The surface covered by the binder was mostly helical, with some adjoining loop, and mixed nonpolar side chains with acidic and basic ones. It belonged to an ArsR/SmtB family transcription factor from the Rhizobium/Agrobacterium group. The binder was a nanobody (VHH) of 116 residues.

Target sequence: MRLDGQTISNAATLLSAMENPKRLVILQILLEGEMPVGQLSQKVGLSQSALSQHLSKLRSAKLVQTRRDAQTIYYFSHSEAVRRLLATLEEIFVERPAVRLSNSVQ

Starting nanobody: QLQLVESGGGLVQAGGSMRLSCAASGSISDDYMGWHRQAPGKQRELVAAIGVVKTDYDDSVKGRFTISRDNTKNTVYLQMNSLKVEDTAVYYCARLSFLDYRPLYWGQGTQVTVSS

Folding the sequences together gives this model.
């Protein structure tokens, strides 16, 4: 089975937005709960300017959303695609062995 | 995988307090961490979890136990107050999935025994 051209384009857009270590961490945080930009900047160790550039890329790819409460803008993510992809990456890089053979050395 | 080493367990009387520590071999600042416990003859159960944004507790320990971490020491803590005999178990530090808090891997465990 082969992905069609539109599906390939959508996947590439998603992957391009996620290919950065800081953006992966930002997405993980924002899937857990919403956060104001200032607090997010502190948690990920970025200046607000650098964070704003990352958030702009994520927002353009529709992976994060905002809500406004007076003068405060909160970011969050409800992207099921991001959630599933991050879970797959966790399995790949943090996977546990399917079977443990404690007394075998081969 | 990080090595996780629990400490701080022992014998304590009911109503007492105890703090468990879990030293990680590397950074845990972006990790979901937690404590599970296994009483004799029972399945291992989640006690408390700490993410980047929030903490979660099993209903049986809410108000009595507090999970925390010190990212500068790569250490997770479990402060246990108002201990009950039914809290007797081996307590395991675990790295948790950010998705659903299932345990990905564990430390060796530390025994907590609460006497009446």

All structures and effects on binding were computed, and none was measured. Residues are numbered sequentially along each chain, without an antibody numbering scheme. Each variant was made from the current lead, at first the starting design, and compared with it. All mutations were in the nanobody.

## Variant 1: S97N

S97N replaced a small hydroxyl side chain in CDR3 with an amide. The starting design could not be placed reliably on the target, so S97 had no assignable partners. Predicted binding moved downward, and the mutation was dropped. The variant had no reliable placement either, leaving no contacts to explain the decline.

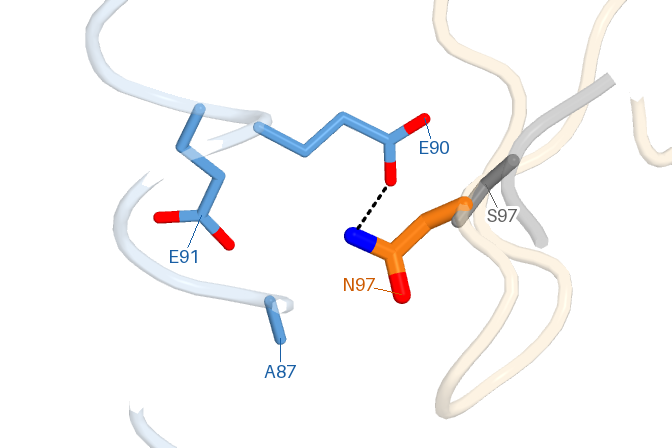
S97N near target A87, E90 and E91, with the old side chain in gray, the new one in orange and target residues in blue. Here and below, any dashes link polar atoms that lie close in one sampled model; the text goes by what most predictions agree on, which may be fewer bonds.

## Variant 2: L104A

L104A shortened a CDR3 leucine whose contacts were likewise unknown. With it in place, the nanobody was predicted to bind about as well as before, and the current lead stayed. The arrangement of the complex remained uncertain, so the tie said little about what leucine might contribute in a well-defined interface.

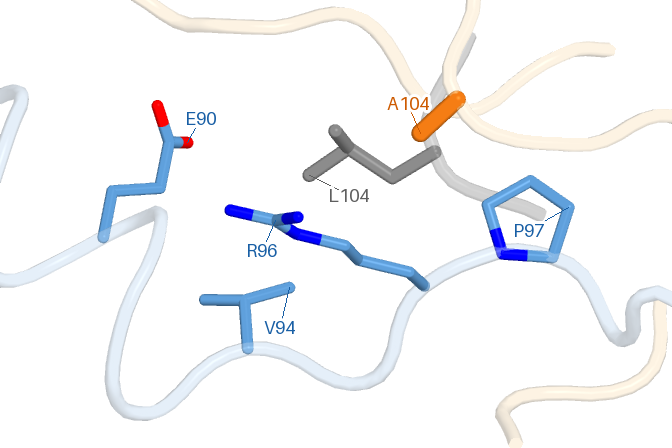
L104A with target E90, V94, R96 and P97.

## Variant 3: R102L

R102L exchanged a positively charged CDR3 residue, again without assignable partners, for a nonpolar one. It left the modelled interaction essentially alone and was not kept. This variant also lacked a dependable position on the target, so no role could be given to either side chain.

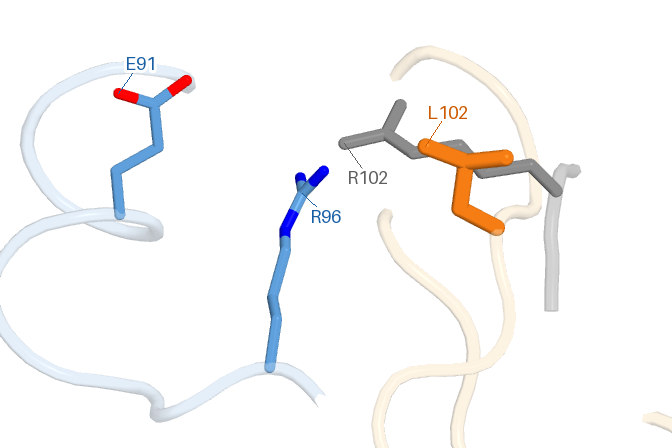
R102L with target E91 and R96.

## Variant 4: D30Y

D30Y put a large aromatic residue in CDR1, in place of an aspartate with no established contacts. The prediction placed it far above the current lead, and it was carried forward.

The complex now had a defined arrangement. Y30 lay against target V25 and I29, its backbone hydrogen-bonded to target Q28, and it made another hydrogen bond to the backbone of target K43. Tyrosine probably suited this spot because its ring could cover nonpolar helix surface while its hydroxyl reached a polar partner. A short, charged aspartate would be costly to bury there.

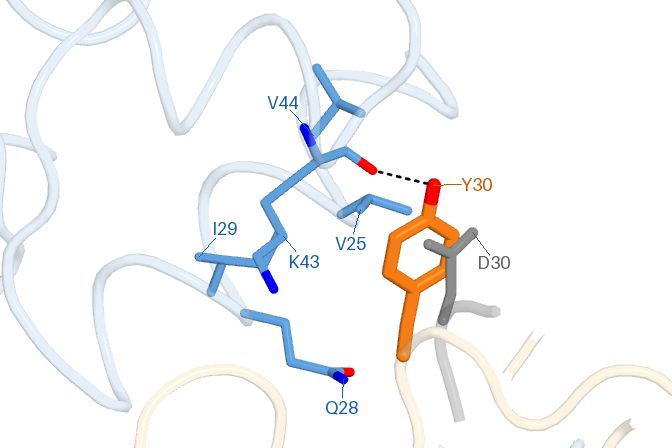
D30Y with target V25, Q28, I29, K43 and V44.

## Variant 5: K54H and R102W

This variant combined K54H in CDR2 with R102W in CDR3. K54 had rested against target E32 and hydrogen-bonded to it through the backbone, while R102 had no consistent partner. In predicted binding, the pair was a large step backward, and neither mutation was kept.

The nanobody could no longer be positioned with confidence. Losing lysine's positive charge beside a glutamate may have hurt, as may the bulk of tryptophan, but the effects could not be separated.

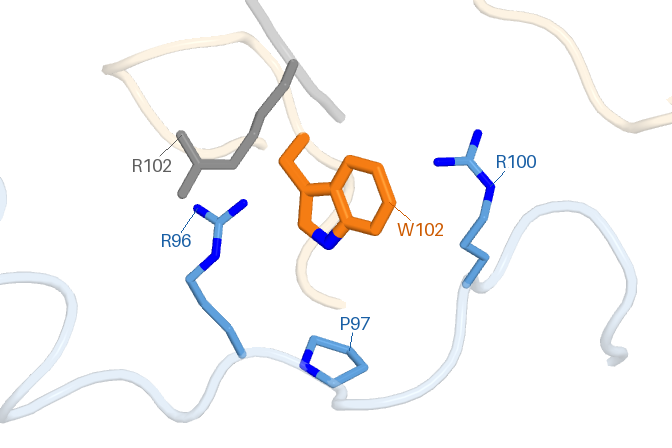
R102W with target R96, P97 and R100.

## Variant 6: F98Y

F98Y added a hydroxyl to a CDR3 ring that had lain against target L86, A87 and E90. The backbone of F98 also hydrogen-bonded to E90. Given this mutation, the expected binding was greatly diminished, and F98 stayed.

No trustworthy arrangement remained to inspect. One possible reason was that the hydroxyl met a snug, partly nonpolar site with neither room for it nor a hydrogen-bond partner in reach.

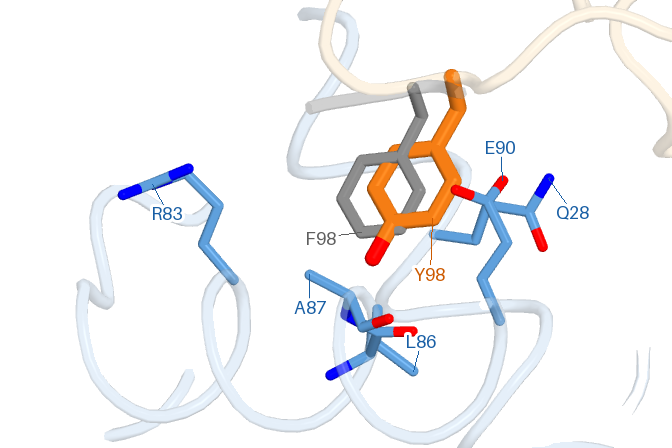
F98Y with target Q28, R83, L86, A87 and E90.

## Variant 7: L99F

L99F enlarged the next CDR3 residue, which had touched target R83 and A87. Predicted binding showed no real movement in either direction, and the current lead kept its leucine. F99 touched the same target residues, suggesting that in this background either hydrophobic side chain could do the job.

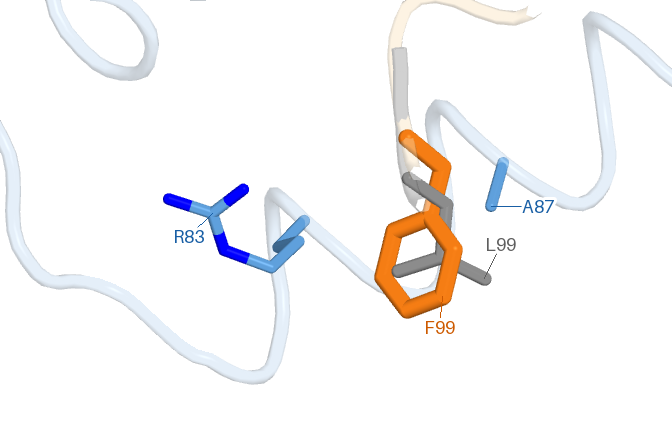
L99F with target R83 and A87.

## Variant 8: L99D

L99D placed a carboxylate where leucine had met target R83 and A87. With it in place, the nanobody was predicted to bind far worse, and the variant was set aside.

The complex lost its defined arrangement. Although an aspartate might seem a natural partner for target R83, the comparison with leucine and phenylalanine suggested that this position needed nonpolar bulk. The long stem of an arginine can itself serve as a packing surface.

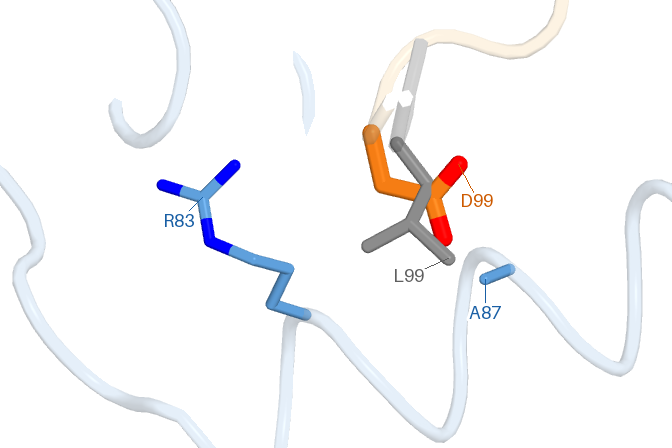
L99D laid onto the earlier design's pose, with target R83 and A87.

## Variant 9: V53I

V53I lengthened a branched CDR2 side chain by one carbon. V53 had contacted target E32 and G33, with a hydrogen bond from its backbone to E32. The mutation strengthened the modelled interaction, and this variant became the current lead.

I53 retained those contacts and also reached target I29 and M35. The extra carbon probably helped fill the space beside these hydrophobic residues without disturbing the backbone hydrogen bond.

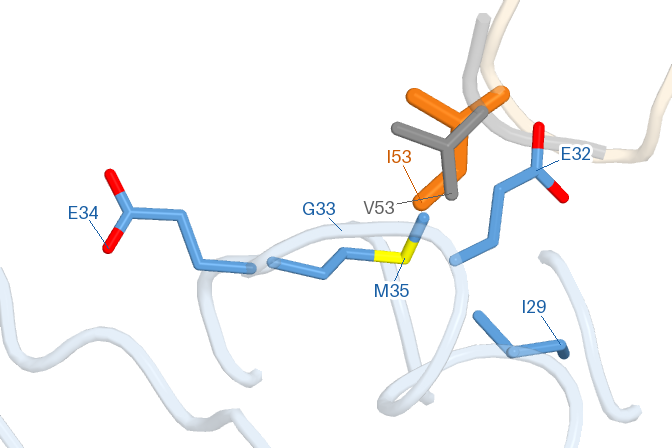
V53I with target I29, E32, G33, E34 and M35.

## Variant 10: Y32R and L99F

Y32R in CDR1 was paired with L99F in CDR3. Nanobody Y32 had leaned on target E32 and hydrogen-bonded to it, and L99 had touched target R83 and A87. The computed ranking put the pair far above the current lead, and both mutations were carried forward.

R32 formed a salt bridge with target E32. F99 now lay against target L86, A87 and E90, while its neighbour F98 gave up packing there and gained contact with target E32. Charge pairing and the rearranged rings could both have helped. L99F alone had been neutral in an earlier background, which hinted at a role for arginine, but Y32R was not tried alone and the gain belonged to the pair.

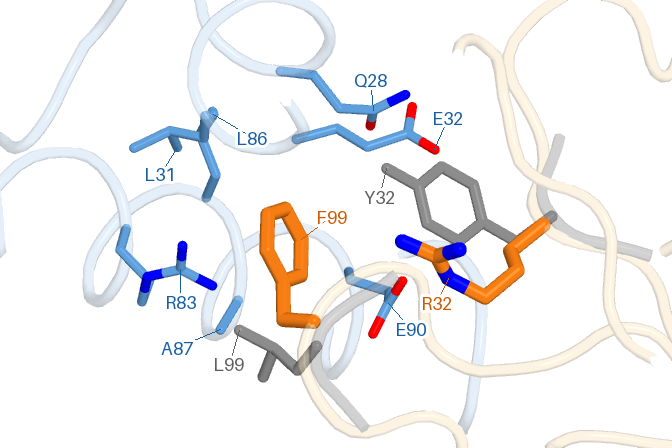
Y32R and L99F with target Q28, L31, E32, R83, L86, A87 and E90.

## Variant 11: I53K and S97N

I53K in CDR2 came together with S97N in CDR3. I53 had contacted target I29, E32, G33 and M35, and S97 had hydrogen-bonded to target E90. In terms of predicted binding, this was a major setback, and the current lead was unchanged.

The variant had no reliable placement. Lysine may have brought a charge onto a largely nonpolar patch, and asparagine may have fitted poorly where serine reached E90. S97N had already ranked worse in the starting design, but its share of this loss was unknown.

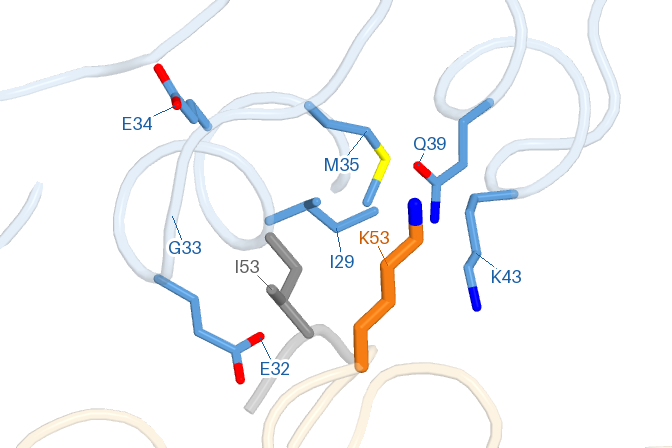
I53K laid onto the earlier design's pose, with target residues including I29, E32, G33 and M35.

## Variant 12: R32Y and V52L

R32Y restored the CDR1 tyrosine, and V52L enlarged a CDR2 valine. R32 had made the salt bridge to target E32, while V52 had sat against target I29 and K43 with its backbone hydrogen-bonded to E32. Given both mutations, much weaker binding was expected, and neither was retained.

Y32 made a hydrogen bond in place of the salt bridge. L52 lay against target Q28 and I29, with backbone hydrogen bonds to target E32 and K43. Nanobody Y30 lost contact with target I29, and F98 shifted from target Q28 and E32 back to L86, A87 and E90. Either the lost charge pair or crowding near I29 could have contributed.

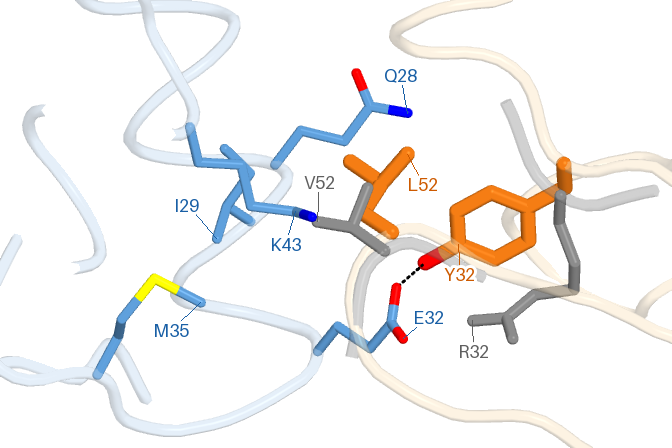
R32Y and V52L with target Q28, I29, E32, M35 and K43.

## Variant 13: F98P

F98P introduced proline into CDR3, where F98 had touched target Q28 and E32 and hydrogen-bonded through its backbone to target E90. Predicted binding went sharply downward, and the mutation was dropped.

P98 kept only the Q28 contact. Elsewhere, R32 lost its salt bridge, R95 lost target V94, and L104 lost target E95. A new contact between Y30 and target V44 and a salt bridge from R102 to target E90 evidently did not compensate. Proline lacks both an aromatic ring and a backbone NH, and its rigidity probably reshaped the loop.

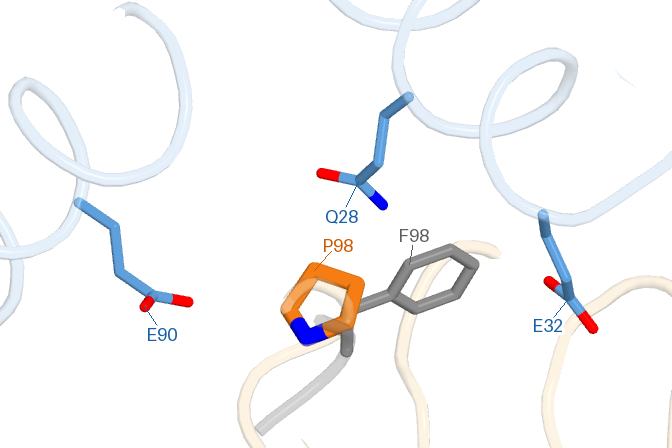
F98P with target Q28, E32 and E90.

## Variant 14: V52L

V52L was next made alone, replacing the valine that sat against target I29 and K43. With leucine in place, the nanobody was predicted to bind far worse, so V52 stayed.

As in variant 12, L52 met target Q28 and I29 and made backbone hydrogen bonds to target E32 and K43, while Y30 lost its contact with I29. Leucine probably competed with Y30 for the same surface. Because V52L sufficed for a large loss, variant 12 could not establish the cost of R32Y.

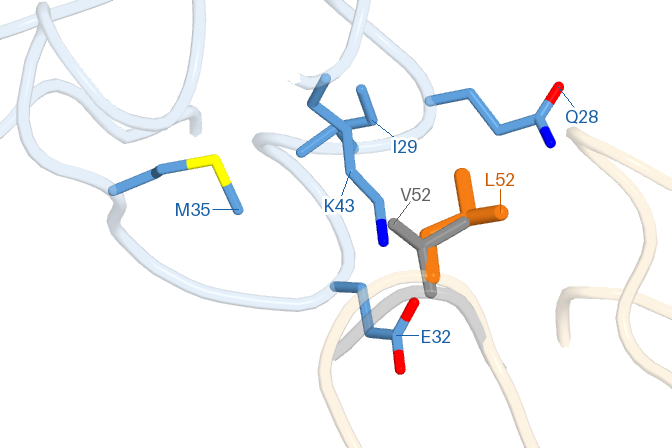
V52L with target Q28, I29, E32, M35 and K43.

## Variant 15: R32L

R32L substituted a nonpolar side chain for the CDR1 arginine paired with target E32. It weakened the modelled interaction and was not kept. L32 made no lasting contact with the target, so loss of the salt bridge was the simplest explanation.

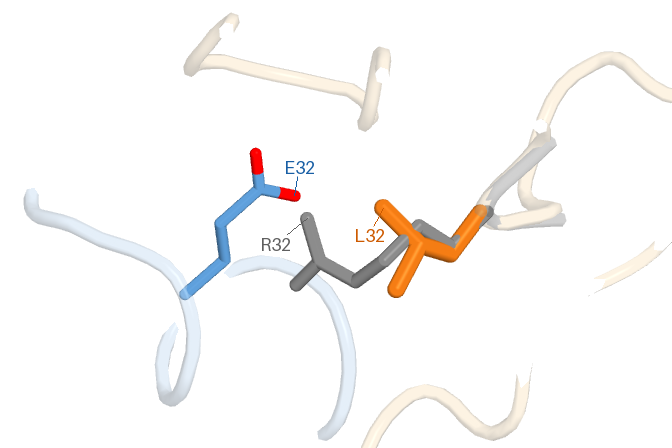
Nanobody R32L with target E32.

## Variant 16: R32N

R32N replaced the same salt-bridging arginine with a short, neutral amide. The prediction placed it far below the current lead, and R32 stayed.

N32 only grazed target E32. In addition, F98 lost contact with target E32, and F99 with target E90. Polarity alone apparently could not replace arginine's reach and charge, and the losses in CDR3 may explain why asparagine cost more than leucine.

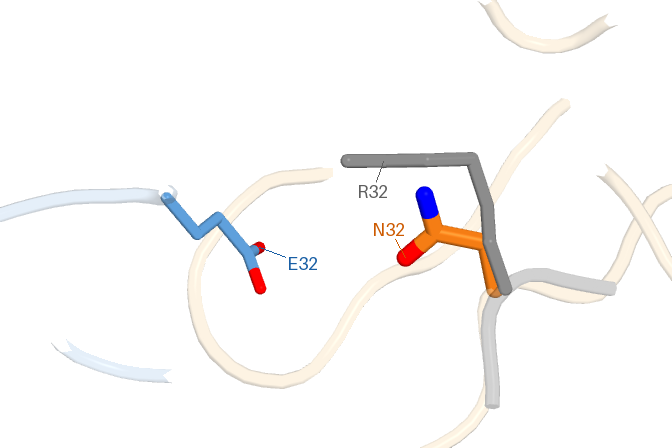
Nanobody R32N with target E32.

## The overall lead

The best design was variant 10, carrying D30Y, Y32R, V53I and L99F. It ranked far above the start in predicted binding, and its interface was modelled with confidence.

Final nanobody: QLQLVESGGGLVQAGGSMRLSCAASGSISYDRMGWHRQAPGKQRELVAAIGVIKTDYDDSVKGRFTISRDNTKNTVYLQMNSLKVEDTAVYYCARLSFFDYRPLYWGQGTQVTVSS

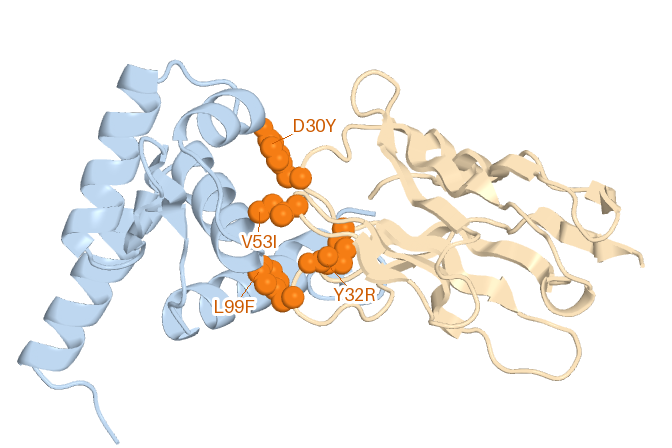
The whole final complex, with the target in pale blue, the nanobody in pale orange and side chains that differ from the start as orange spheres.

Around target V25, I29 and M35, the predictions favored closely fitted nonpolar surface: tyrosine at nanobody position 30, compact valine at 52 and isoleucine at 53. Target E32 was the polar focus, taking backbone hydrogen bonds from nanobody residues 52 to 54 and a salt bridge from a long, positive arginine at 32.

In CDR3, they favored phenylalanine at 98, against target Q28 and E32, and a hydrophobic residue at 99, where phenylalanine covered target L86, A87 and E90. S97 and the backbone of F98 hydrogen-bonded to E90. Further along the target, R95 touched V94, R102 paired with E95, and L104 met E90 and E95, although these nanobody residues were not varied in the final background.

The predictions argued against aspartate at 30 or 99, leucine at 52, leucine or asparagine at 32, and tyrosine or proline at 98. Asparagine at 97 was also disfavored, while I53K, K54H and R102W ranked poorly only as members of pairs and were never tried alone.